Single-residue edits to an antibody Fv designed against a group 1 truncated hemoglobin

The target was a group 1 truncated hemoglobin from Micromonosporaceae, and the site comprised two helical segments and the loop between them.

Target sequence: MNAAIDVLTPTQSMYERIGGAETVRSVVDRLYVLVIEDERLRGYFDNVDLASQKRHMAALLSQVLGGPKAYGGRDLAEAHAPLRITAEHYALVGDYLTAALLIAHAPRDVIDAVGEVLAASRGQIVRSVEPDAVQLASRAG

Starting Fv: VH: EVQLQQSGAELVRPGALVKLSCKASGFSLTKHAIHWVKQRPEQGLELIGWIEHKSGKIIYDPKFQDKASITADTSSNTAYLQLSSLTSEDTAVYYCARKDRLAFAYWGQGTTLTVSS VL: DIKMTQSPSSMSASLGESVTITCKASRDVENFLSWYQQKPWKSPKTLIYYASKLADGVPSRFSGSGSGQDYSLTISSLESDDTATYYCLQAVTKLVTFGSGTKLELK

In silico complex, binder last:
């Protein structure tokens, strides 16, 4: 069994292939620059602990890409209780995350994988009614 | 057009209580927070605090937690700063301000408070 | 609890010169730093946001630079109207903090 798995030398995670923690930080930094320039989105970010929020986003993105599993679902859920995330705003943040990945020269399969996670996570993040204050811990964007 | 209109100058005695107002137009206090900032004569700017509109939680700089009381009335779209147990150290201009792009892009004209014995 | 150390506290300069004002944070503020101009008897006015982006209507002779903990505001080709006090602000946390200010006077 173990010898057969050695043929999978490209077991290098997507995280490792894009440059690990350094690149994830750069992508997250770019994402936040893009969102603060968008009038539709920047209100979500004007009055938060940005250092903490960016750390949580970096941890989530790292885990999505097969990197360190520092994301604790319950802890991130409690730290990211976003309010009133509309489908439109979720899509916009997803678009900016994709743009940040493109600027970082992420390979196509990485971009596609992130897109799939964004699509899969949409139902957990976007609310059809106004959510209470607790609910946006797990957004991929 | 975003505007912040503050109440007029106050002259009060030590030990008194004062309530300053900041009326917002062009946006709703249910969607954007108003921050209060103090500036003593010939001195710098200090955050007092702000009210988080979603939770109603008040975020105070610890220096002001026992001095200031921040409230808002969403029906009149007005924020309030109440200062208690006034001393000469409270003589200052008090501003309300709103962020945009993580900078204070909108400021009220300031309210001068003079605490005179 | 981020401390912002601004220097110099005051300075004089001549028309047409360039001056640089510095702001040092006690920790990385990740370019969430802004610069303000305050003239006597007036509210502060935003000059620079996100460390280096010029606010609307601000002349291009104002520029911001820096990253991490170290930031600068440069005013080139000084005009008499630039007599003011200048402040930096970090906005990376919920408790924003101002620098102590730099009073600029033209000779």

The helices contributed D29, V33, I36, E37, L50, A51 and K54 to the site, and the loop contributed R42 and F45 through D49. Binder residues are marked HC (heavy chain) or LC (light chain) and numbered sequentially along each chain; unmarked residues belong to the target. All structures and outcomes were computed predictions, and binding was never measured. Each variant was made from the running best, initially the starting Fv, and compared with it.

The framework edit LC Y49M was predicted to be strongly deleterious. The tyrosine had lain against E37 and hydrogen-bonded to it, whereas the variant could not be placed reliably on the target. Methionine lacks both the ring and the hydroxyl, which probably made it a poor partner for this glutamate.

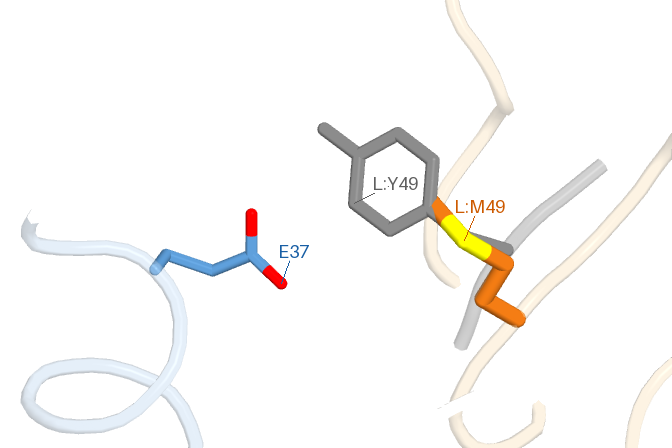
LC Y49M beside E37, with the old side chain in gray, the new one in orange and the target in blue. The close-ups each come from a single predicted structure, whose polar contacts are dashed; the text counts only contacts that most of the models share.

With HC L102D, in CDR-H3, predicted binding was greatly reduced. The leucine had contacted I36, D46 and target L50, with a hydrogen bond from its backbone to D46. No dependable binding mode emerged with aspartate, plausibly because it brought a negative charge to a hydrophobic patch bordered by an acidic residue.

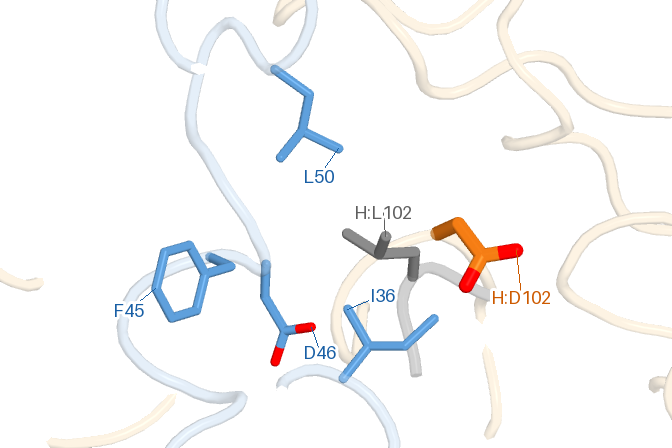
HC L102D laid onto the earlier design's pose, with target I36, F45, D46 and L50.

The modelled interface improved with LC Y50L, in CDR-L2, and this variant became the running best. Tyrosine had touched both V33 and I36, while leucine rested on I36 alone. A smaller aliphatic side chain may have fitted this nonpolar helix face more comfortably, despite its shorter reach.

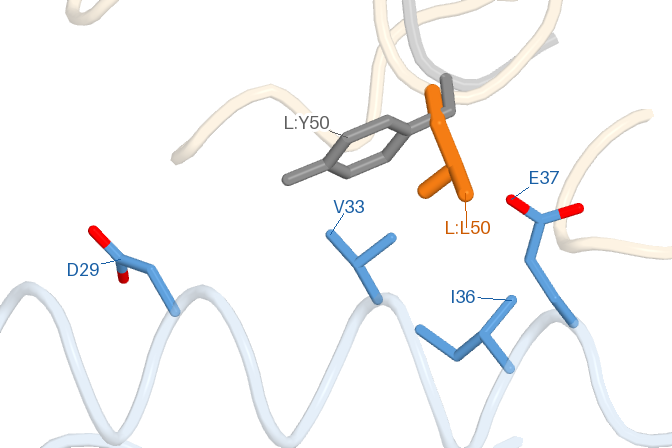
LC Y50L with target D29, V33, I36 and E37.

HC H53K, in CDR-H2, was predicted to be beneficial and was carried forward. Neither histidine nor lysine made a persistent target contact, but the neighbouring HC E52 gained a hydrogen bond to N47. The benefit may therefore have been indirect, through an adjustment of the binder loop.

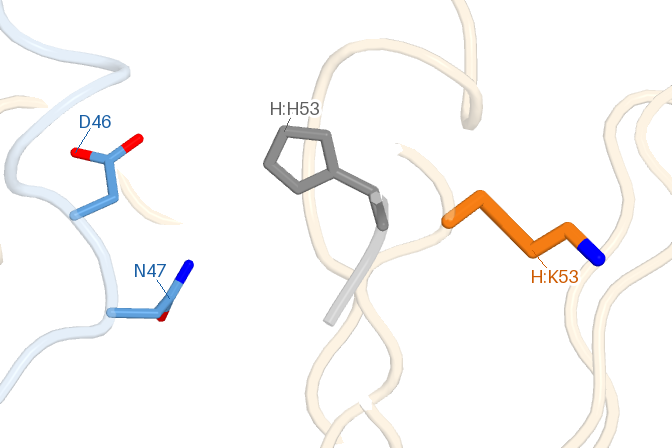
HC H53K with target D46 and N47.

After LC A91P, in CDR-L3, the modelled interface deteriorated sharply. Alanine had only grazed target L50, and proline made no lasting contact. HC K99 also lost its hydrogen bond to the D46 backbone, suggesting that the constrained proline backbone disturbed the arrangement of neighbouring loops.

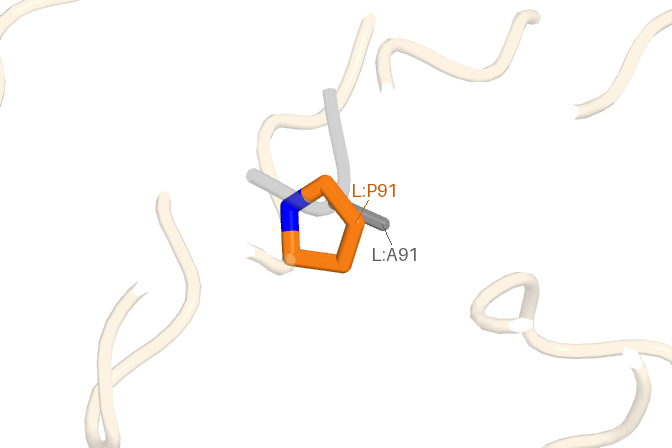
LC A91P, with no target residue near enough to be drawn.

The CDR-H3 variant HC D100S was predicted to bind more weakly. A salt bridge to R42 gave way to a hydrogen bond; elsewhere, HC K99 gained packing against D46 and HC E52 lost its bond to N47. A neutral hydroxyl probably replaced only part of the attraction between carboxylate and arginine.

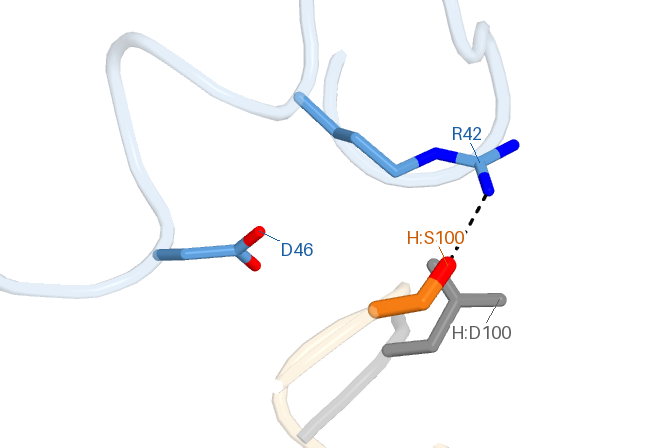
HC D100S with target R42 and D46.

LC L50I reduced predicted binding. Both isomers lay against I36, but HC K99 lost a hydrogen bond to N47. Isoleucine branches closer to the backbone and may have shifted the fit, although the local contacts did not explain the difference.

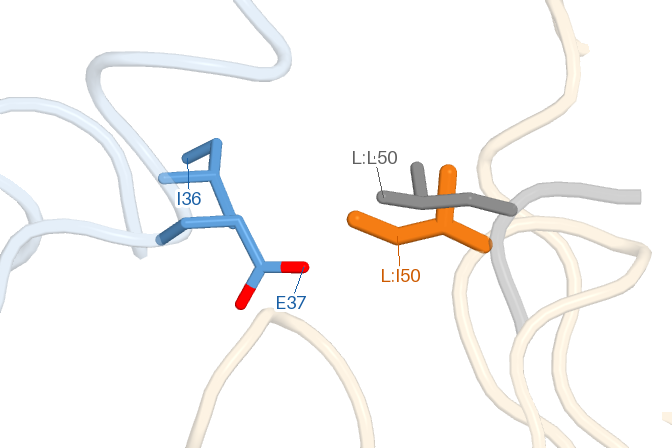
LC L50I with target I36 and E37.

HC R101I, in CDR-H3, was predicted to be highly deleterious. Arginine had formed a salt bridge with E37 and packed alongside R42 despite their like charges. The variant adopted a different pose, with isoleucine against L34, Y96, A99 and I103. These hydrophobic contacts reflected a departure from the original site, which the arginine had presumably helped to specify.

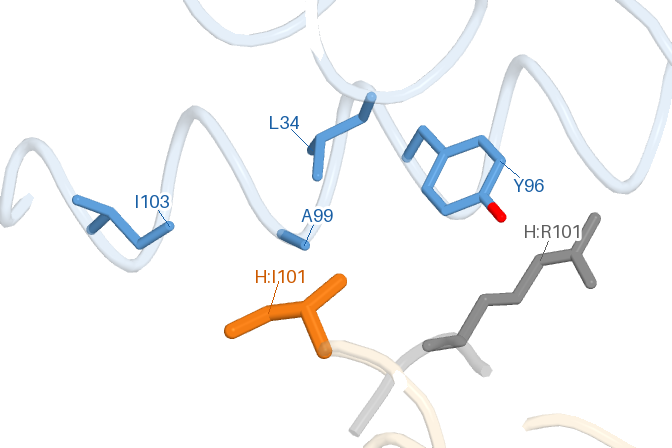
HC R101I with target L34, Y96, A99 and I103, the old binder laid onto the new pose.

The HC D100N variant was predicted to bind much more weakly. Aspartate had paired with R42, and its uncharged counterpart yielded no reliable complex. Together with the serine result, this pointed to a need for negative charge here, though it remained unclear why asparagine fared worse than serine.

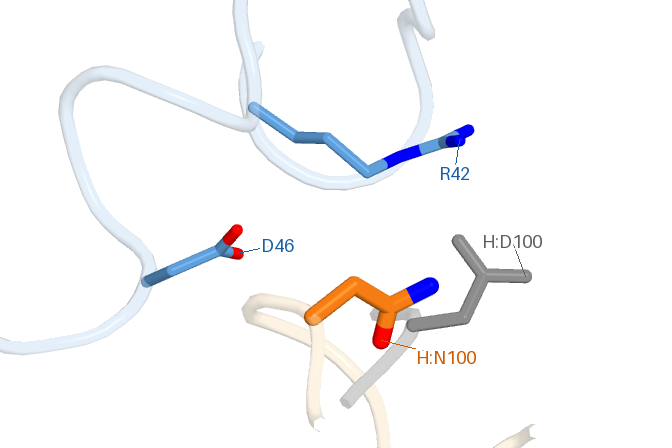
HC D100N laid onto the earlier design's pose, with target R42 and D46.

With HC K99I, also in CDR-H3, the modelled interface deteriorated severely. Lysine had hydrogen-bonded to N47 and the D46 backbone, whereas the variant's placement was uncertain. The short, nonpolar isoleucine side chain can donate neither bond, a likely reason for the loss.

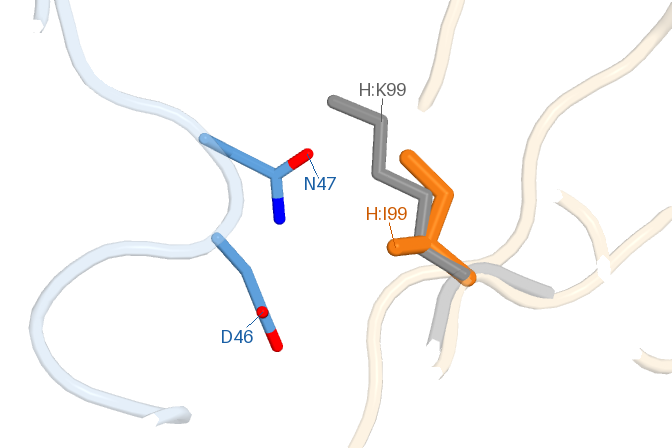
HC K99I laid onto the earlier design's pose, with target D46 and N47.

The HC L102V variant was predicted to bind more tightly and became the running best. Valine kept the contacts with I36 and target L50, and made a backbone hydrogen bond to D46, against which leucine had only packed in the preceding design. HC K99 gained packing with D46 and HC R101 with I36, although HC E52 and HC K99 lost their bonds to N47. The shorter side chain may have let CDR-H3 settle closer to the target.

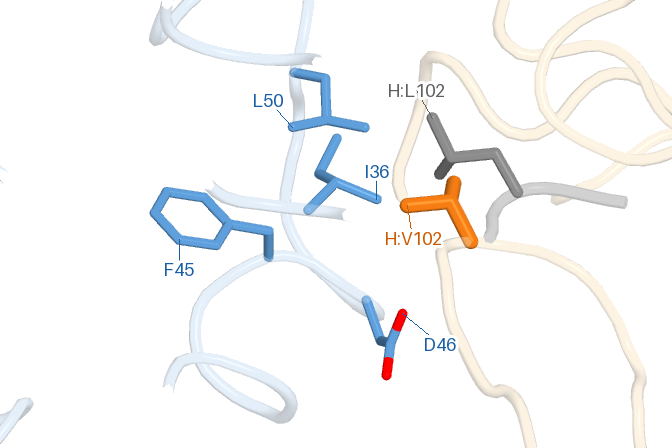
HC L102V with target I36, F45, D46 and L50.

LC L50R greatly reduced predicted binding. Arginine exchanged the leucine's contact with I36 for packing and a salt bridge with E37, and LC T93 gained contact with D49. However, LC Y49 lost its hydrogen bond to E37, HC R101 its packing with I36, and LC F32 its packing with K54. The new salt bridge apparently competed with existing interactions and cost more than it supplied.

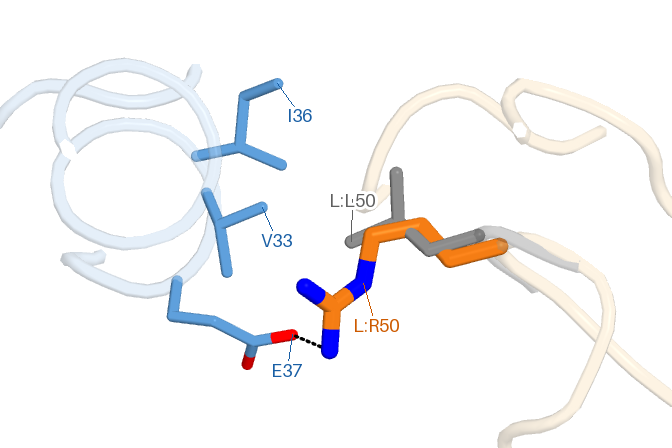
LC L50R with target V33, I36 and E37.

LC S52D, in CDR-L2, was predicted to be roughly neutral and was not retained. Neither residue consistently touched the target. LC K53 lost its salt bridge to E37 and LC R27 came near the like-charged R55, suggesting that these charge interactions carried little net weight.

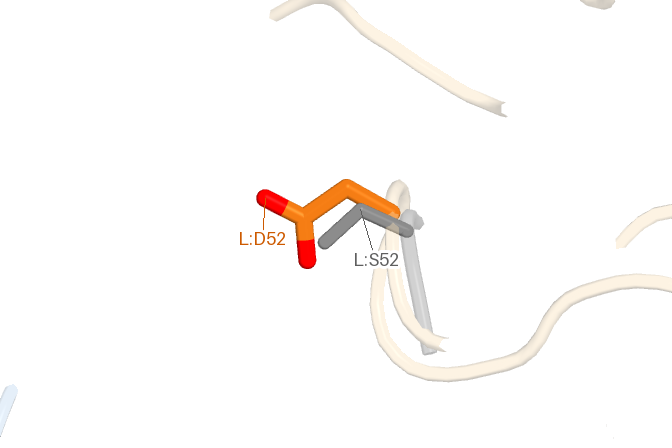
LC S52D, with no target residue near enough to be drawn.

LC V92Q, in CDR-L3, was predicted to be deleterious. Valine had made backbone-to-backbone hydrogen bonds with target L50 and A51; glutamine kept only the former, while still touching A51. LC E30 shifted its packing from A51 to K54, HC R101 lost contact with I36, and LC D28 gained a salt bridge to R25. The β-branched valine may have better held the backbone in position for pairing.

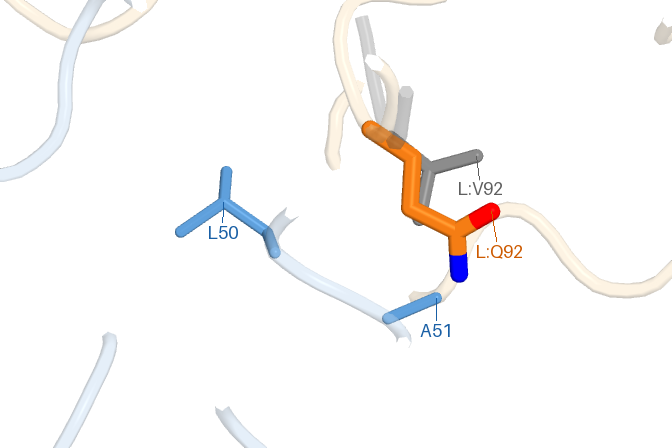
LC V92Q with target L50 and A51.

HC V102G caused the modelled interface to deteriorate markedly. Valine's packing with I36 and target L50 and its backbone bond to D46 disappeared, leaving only a glancing contact with D46. HC E52 regained its bond to N47 and LC V92 gained packing with target L50, but these seemingly could not offset the missing hydrophobic side chain.

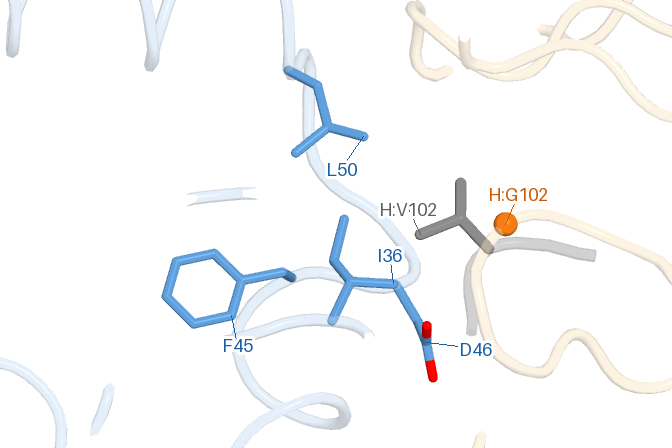
HC V102G with target I36, F45, D46 and L50.

The best design overall combined LC Y50L, HC H53K and HC L102V. It was predicted to bind much more tightly than the starting Fv, and its interface was modelled with confidence.

Final Fv: VH: EVQLQQSGAELVRPGALVKLSCKASGFSLTKHAIHWVKQRPEQGLELIGWIEKKSGKIIYDPKFQDKASITADTSSNTAYLQLSSLTSEDTAVYYCARKDRVAFAYWGQGTTLTVSS VL: DIKMTQSPSSMSASLGESVTITCKASRDVENFLSWYQQKPWKSPKTLIYLASKLADGVPSRFSGSGSGQDYSLTISSLESDDTATYYCLQAVTKLVTFGSGTKLELK

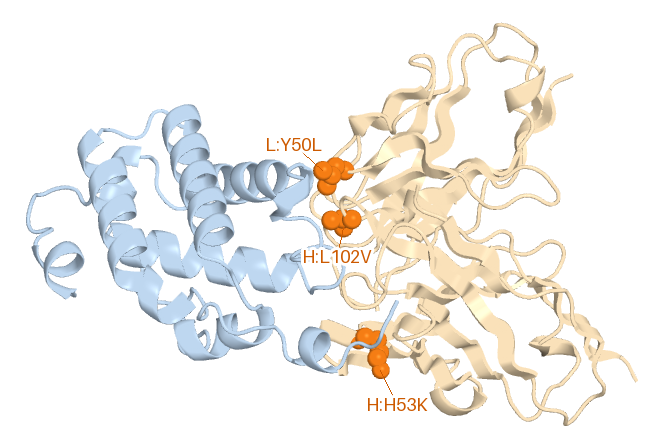
The whole final complex, with the target in pale blue, the binder in pale orange and side chains that differ from the start as orange spheres.

Taken together, the predictions favored aliphatic packing on the patch formed by target I36 and L50, with valine at HC 102 and leucine at LC 50. Around it they favored matched polar partners: lysine at HC 99 for the D46 backbone, aspartate at HC 100 for R42, arginine at HC 101 lying along I36, E37 and R42, and tyrosine at LC 49 for E37. Valine was preferred at LC 92, where the backbone paired with target L50 and A51, as was lysine at HC 53, probably indirectly. HC H35 and HC W50 against N47, and LC E30 and LC F32 against K54, also formed part of the interface but were not varied.

The predictions disfavored aspartate or glycine at HC 102, arginine or even isoleucine at LC 50, methionine at LC 49, proline at LC 91, glutamine at LC 92, and removal of the charge at any of HC 99 to 101. They tended to reward a closer fit within the existing contact network over new contacts gained at its expense.